# Shaping a nanobody against ribosomal protein bL17

The starting design was a nanobody (VHH) that lay across the β-strands of large ribosomal subunit protein bL17 from Methylacidiphilum infernorum. Every structure and outcome described here was predicted by computation rather than measured.

Target sequence: MRHQKRTHKLGRDTQHRSALIANLAKELIEHKRIKTTLIKAKALRPFAEKLITLAKKGTLHARRLVVRKIHSKKAARLLFKEIAPQMQGRIGGYVRIYKMGNRLSDGAKMALIEWTEGQVPVENQKAQKAE

Starting design: QLQLVESGGGLVQPGGSLRLSCEASGFTVSSYAMAWYRQAPGKQRELVAFISRGGTIIYADSVKGRFTISRDNAKNTVYLQMNSLRPEDTAIYYCAKYTDSGGGVAEEYWGKGTPVTVSS

Computed backbone of the complex, before any changes:
């Protein structure tokens, strides 16, 4: 039986995985939610939450670290100016993942990943006021 | 006790329309992400339509332009309006509620399903 803990893959898999996760994080920042495989969404979550933790500090050093992690000054600016401020009242749990069933072409388990704040739905506002 | 009751399924001719309802009790539908899934015999359950807490809607490619998901918060009900029905839409349709995760991976609670048959 194959064991899932594989340290001998760290070189190639780690670099490829790191670039993939950084690109997914840029997409999440730019589009606010993305559809991807469940495995990628679960891998993205801790990385994306660390970016929020850095951005909530608001320092130039934190911004430089984020730019290094995602390789995009534009995405970092968006994270710091638009996403992180909406997280100031929240302690943890900055990313939500919904399982979305299997993709028909290959059966891969799919997911939607989004930021937990920054969505102010008109319908939810009306429902809350009516209650 | 938490409950999802689907209704509105039945037999319909190709090109016809049906409206499925998912009446919820034990929770408020606007506070959770909700979805419709379907499962044809011998096939995997597949997403049909999803609506987030924030009102973001996602459709499977196979139903875009034909199906519409919506919520009626006053009736605590989620709908699936199905137009231009095709024989390949034949399946059992399930309503799903996602747990409130606050963050992290949401889990699903499933209804019992309502059968839809599209046939001459």
């Amino acid at each position: 039986m194959r064991h899932q803990k594989r340290t001998h893959k760290l070189g190639r898999d780690t670099q490829h995985r790191s670039a993939l996760i950084a690109n997914l994080a840029k997409e999440l920042i730019e589009h606010k939610r993305i559809k991807t495989t469940l495995i990628k969404a679960k891998a993205l979550r801790p990385f994306a939450e660390k970016l929020i933790t850095l951005a909530k500090k608001g320092t130039l050093h934190a911004r430089r670290l984020v730019v290094r992690k995602i390789h995009s000054k534009k995405a970092a600016r968006l994270l710091f100016k638009e996403i992180a401020p909406q997280m100031q009242g929240r302690i943890g749990g900055y990313v939500r993942i919904y399982k979305m069933g299997n993709r028909l072409s290959d059966g891969a388990k799919m997911a939607l990943i989004e930021w937990t704040e920054g969505q102010v739905p008109v319908e939810n506002q009306k429902a809350q006021k009516a209650e | 006790q938490l409950q999802l009751v689907e209704s509105g399924g039945g037999l319909v001719q190709p090109g016809g329309s049906l409206r499925l309802s998912c009446e919820a009790s034990g929770f408020t539908v606007s506070s959770y992400a909700m979805a419709w899934y379907r499962q044809a015999p011998g096939k995997q359950r597949e997403l049909v339509a999803f609506i987030s807490r924030g009102g973001t809607i996602i459709y499977a490619d196979s139903v875009k332009g034909r199906f519409t998901i919506s919520r009626d918060n006053a009736k605590n009900t989620v709908y699936l309006q199905m137009n231009s029905l095709r024989p390949e839409d034949t399946a059992i349709y399930y309503c799903a509620k996602y747990t409130d995760s606050g963050g992290g991976v949401a889990e699903e609670y499933w209804g019992k399903g309502t059968p839809v048959t599209v046939s001459s």

Numbering runs sequentially along each chain, without an antibody scheme. The binder's CDR3 made backbone hydrogen bonds from G104 and A106 to target I97, and from G104 to target V95. Binder A33, F50, Y98 and A106 gathered around the target's own Y98, while framework residues Y37 and L47 rested on target M100. In CDR2, T56 and I58 met target R33 and L112, respectively.

Each design was built from and compared with the best so far, called the reference.

## 1. G103A/G104R

With G103A/G104R in CDR3, the design ranked lower than the start. Binder A103 gained a backbone hydrogen bond to target R45, but the pose shifted and position 104 lost its bonds to target V95 and I97. Glycine allows unusual backbone angles, which this loop may have needed.

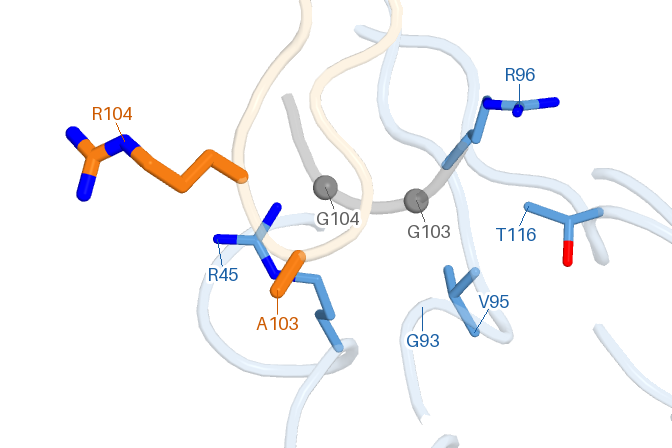
G103A/G104R near target R45, V95 and R96, with old side chains gray, new ones orange and target residues blue. Here and below, any dashes link polar atoms that lie close in one sampled model; the description keeps to bonds found in a majority of the models.

## 2. A33I/Y98W/G102A

The changes A33I/Y98W/G102A ranked far lower, leaving no reliable pose. Binder A33 in CDR1 and Y98 in CDR3 had both touched target Y98, and the G102 backbone had bonded to target R90. Crowding around the target's ring was one possible cause.

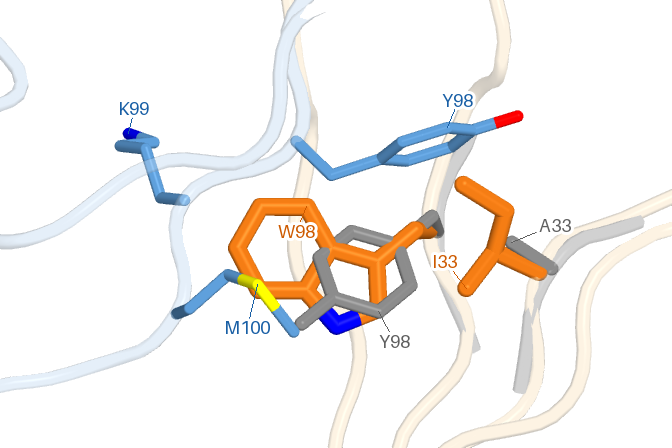
Y98W and A33I laid onto the reference pose, beside target Y98, K99 and M100.

## 3. A33L/G54H

A33L/G54H placed the design lower. Leucine kept the contact with target Y98, and H54 in CDR2 reached target Q119. However, the binder moved and its F50 came off target Y98, suggesting that added bulk at 33 competed with an existing aromatic contact.

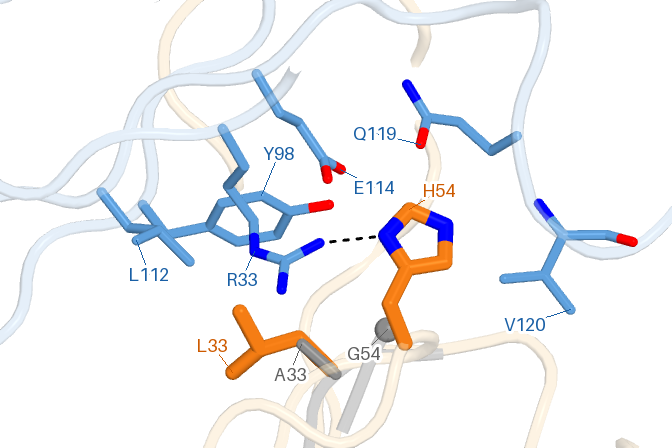
A33L/G54H with the old binder laid onto the new pose, near target Y98, L112 and Q119.

## 4. G55F/V105W

The design carrying G55F/V105W ranked lower. In CDR2, F55 found no lasting partner. In CDR3, W105 kept valine's contacts with target K42, I97 and K99 and added L38, so the contacts did not explain the decline.

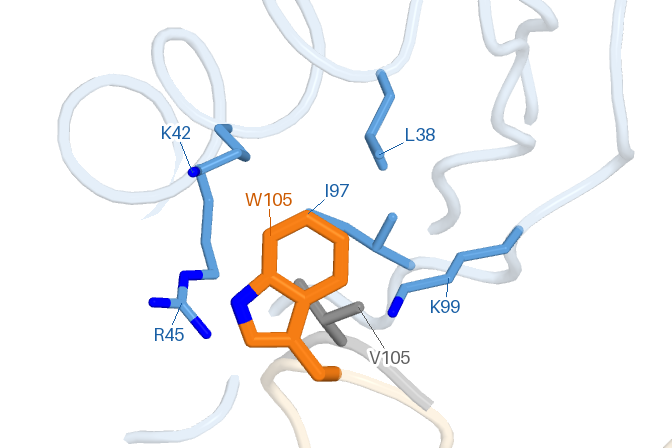
V105W among target L38, K42, I97 and K99.

## 5. F50H/G104N/A106V

After F50H/G104N/A106V, the design ranked far lower and could not be placed with confidence. Binder F50 had spanned target Y98, M100 and L112, a largely nonpolar patch that histidine probably suited less well. The other changes altered both residues bonded to the target I97 backbone, so no single cause stood out.

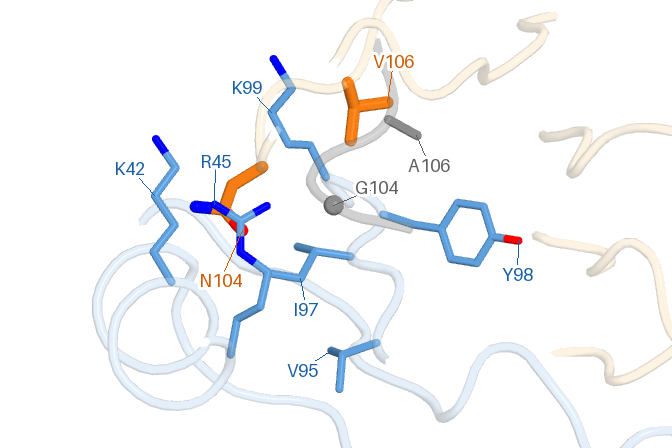
G104N and A106V laid onto the reference pose, near target V95, I97 and Y98.

## 6. I58L/Y98W/G104Y

I58L/Y98W/G104Y also ranked far lower, with an uncertain pose. The original residues had engaged target L112, Y98 and the backbone around I97. Both designs with tryptophan at binder 98 fared badly, though neither isolated it, and tyrosine at 104 could equally have disturbed CDR3.

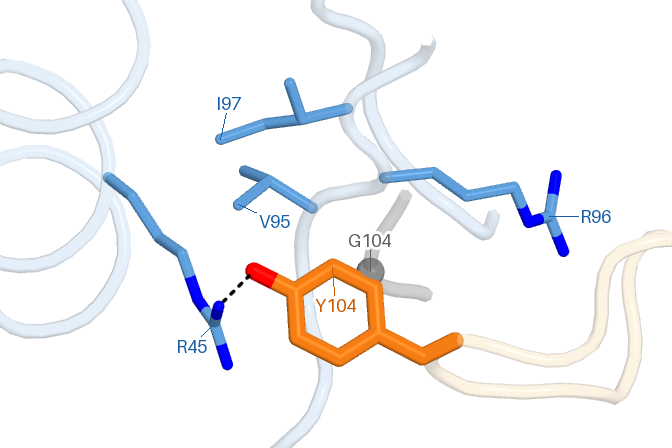
G104Y beside target R45, V95, R96 and I97.

## 7. S101E/G104Q

S101E/G104Q ranked about level with the start, which remained the reference. Binder E101, where serine had made no stable contact, only grazed target R96. Q104 gave up glycine's backbone bonds, but binder G103 now bonded to target V95 and V105 reached target L38, perhaps offsetting the loss.

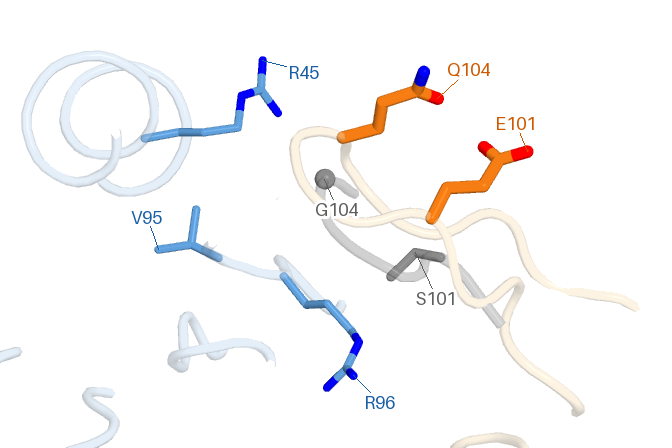
S101E/G104Q near target R45, V95 and R96.

## 8. T99V/S101P/A106L

The CDR3 changes T99V/S101P/A106L ranked higher and were carried forward as the new reference. L106 retained alanine's contacts and added packing against target R96 and a backbone bond to target K99. In the shifted pose, binder E107 formed a salt bridge with target K99, while G104 traded its bond to target V95 for one to R45.

Longer backbone pairing and fuller packing plausibly helped. Binder 99 and 101 had no steady partners before or after, but may have contributed by shaping the loop.

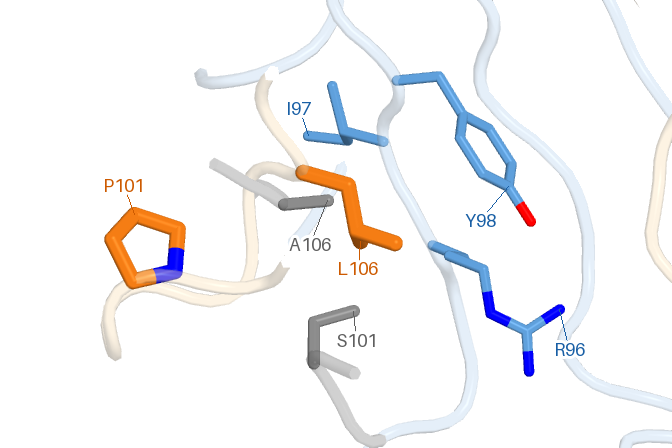
A106L and S101P with target R96, I97 and Y98.

## 9. R53Y/G104S/E107R

Against the new reference, R53Y/G104S/E107R ranked far lower. Y53 replaced a like-charge approach to target R96 with packing, and S104 kept the backbone bond to target R45. R107, however, put a positive charge beside target K99 where the salt bridge had been, a likely liability. The binder also shifted, losing framework contacts with target N102 and L104.

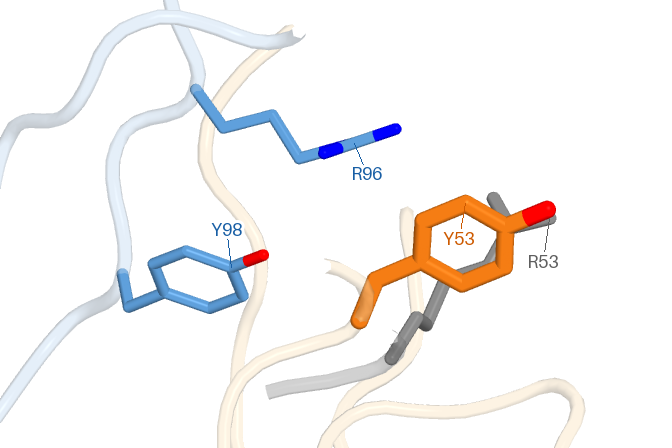
R53Y near target R96 and Y98, with the old binder laid onto the new pose.

## 10. A33F/F50I/L106V

A33F/F50I/L106V sent the design far lower, and no dependable pose emerged. All three original side chains had touched target Y98. Enlarging one while shrinking the other two probably spoiled their joint fit around that ring.

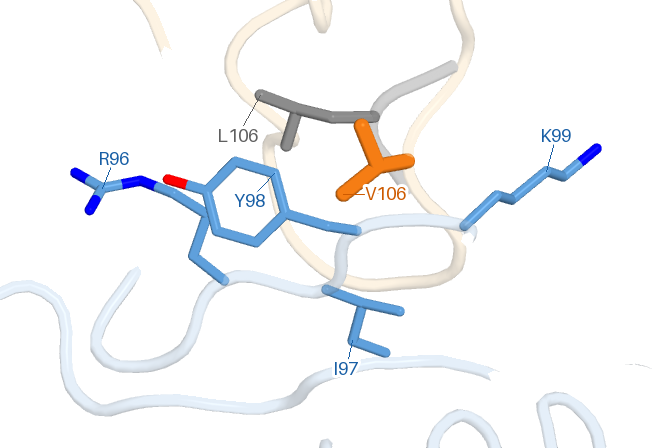
L106V laid onto the reference pose, beside target R96, I97, Y98 and K99.

## 11. G103A/G104T/V105T

With G103A/G104T/V105T, the design ranked far lower and its placement was unresolved. Both glycines had made backbone bonds to target R45, and V105 had rested against target I97 and K99. Reduced backbone freedom, or a hydroxyl in a nonpolar contact, may have been responsible.

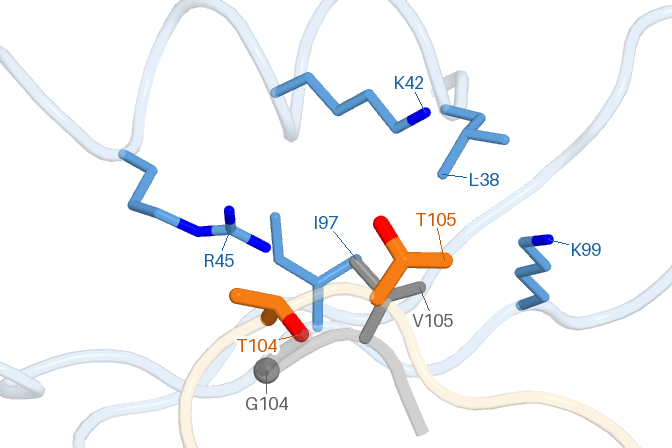
V105T and G104T near target K42, R45, I97 and K99.

## 12. R53L/G104N/L106K

R53L/G104N/L106K ranked far lower than the reference. In an altered pose, L53 lay against target R96, CDR2 gained bonds to target E114, and N104 bonded to target R45. Yet K106 merely brushed target K99, losing leucine's packing and both backbone bonds, and framework Y37 and Q44 lost hydrogen bonds too. These losses apparently outweighed the gains.

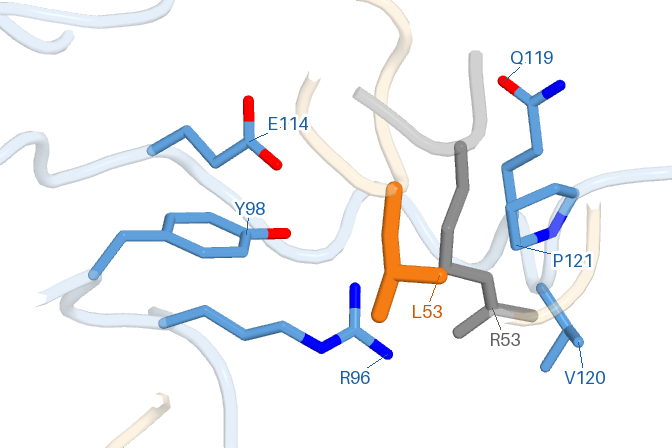
R53L near target R96, Y98 and E114.

## 13. S30F/G103W

The pair S30F/G103W ranked lower. F30 in CDR1 only skimmed target E123, as serine had. W103 lost glycine's backbone bond to target R45, and binder Q44 no longer packed against target N102. The large rings seemed to offer little in return.

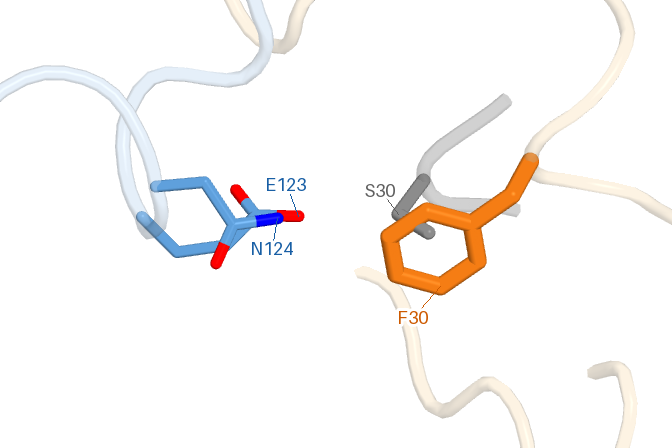
S30F beside target E123 and N124.

## 14. S52N/G103D

S52N/G103D moved the design higher, making it the reference. Where S52 in CDR2 had lacked a stable partner, asparagine touched target E114 and hydrogen-bonded to it; an amide is a natural donor for a carboxylate. D103 preserved the backbone bond to target R45, and its charge may have suited that basic neighbor. The gain came despite lost framework packing on target N102 and L104, and could not be assigned to either change alone.

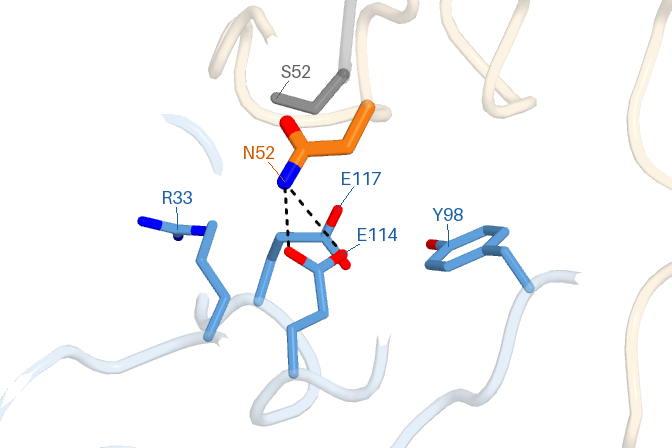
S52N with target R33, Y98, E114 and E117.

## 15. S31N/T56S/I58L

The design with S31N/T56S/I58L ranked higher, and these changes were kept. S56 hydrogen-bonded to target R33, where the reference's threonine had only packed, and the binder's I57 backbone bonded to R33 as well. L58 maintained the contact with target L112, while position 31 still had no steady partner.

Binder Q44 gained contacts with target N102 and L104, although D103 lost its bond to target R45. A better seating of CDR2 against target R33 was a plausible explanation for the rise.

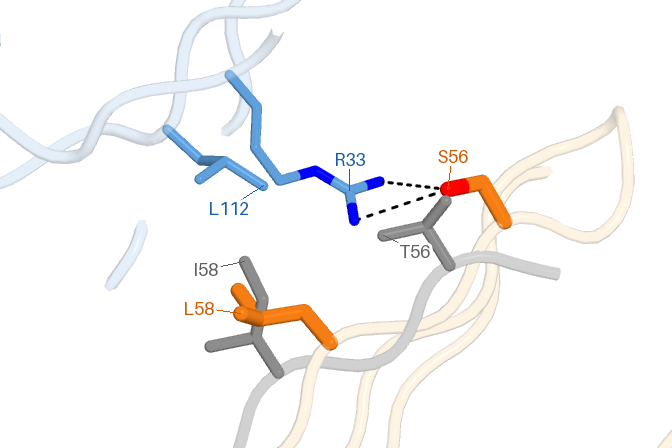
T56S and I58L beside target R33 and L112.

## What this target wants from a binder

Design 15 was the best overall and ranked far higher than the start, with a confidently predicted interface. It carried S31N/S52N/T56S/I58L/T99V/S101P/G103D/A106L.

Final design: QLQLVESGGGLVQPGGSLRLSCEASGFTVSNYAMAWYRQAPGKQRELVAFINRGGSILYADSVKGRFTISRDNAKNTVYLQMNSLRPEDTAIYYCAKYVDPGDGVLEEYWGKGTPVTVSS

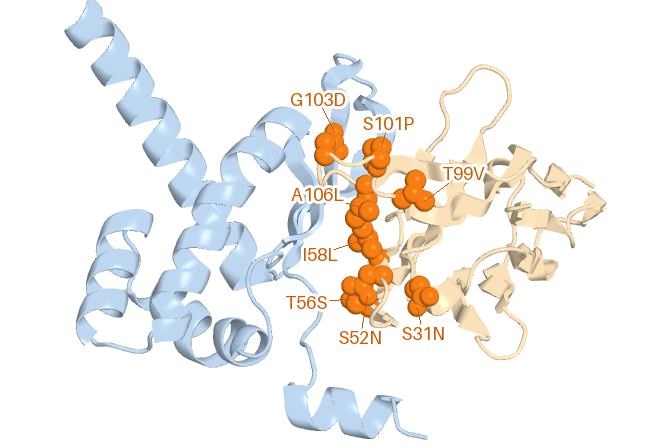
The final complex, with the target pale blue, the binder pale orange and side chains that differ from the start as orange spheres.

The predictions favored a CDR3 paired with the backbone of target I97 and K99, with leucine at binder 106, valine at 105 and an acidic residue at 107 facing target K99. Around target Y98, they favored a small alanine at binder 33 together with aromatic F50 and Y98. Nonpolar binder L47 and L58 covered target M100 and L112. Polar binder Q44, N52 and S56 supplied hydrogen bonds to target N102, E114 and R33, respectively.

Changes to avoid, judging from lower-ranked designs, included bulk at binder 33, replacement of F50, tryptophan at 98, valine or lysine at 106, and positive charge at 107. Glycine was the safest choice at 104, although glutamine was tolerated once, whereas 103 accepted aspartate. No design that introduced a large aromatic residue ranked higher. Because changes always came in groups, each of these preferences remains an inference about predicted binding.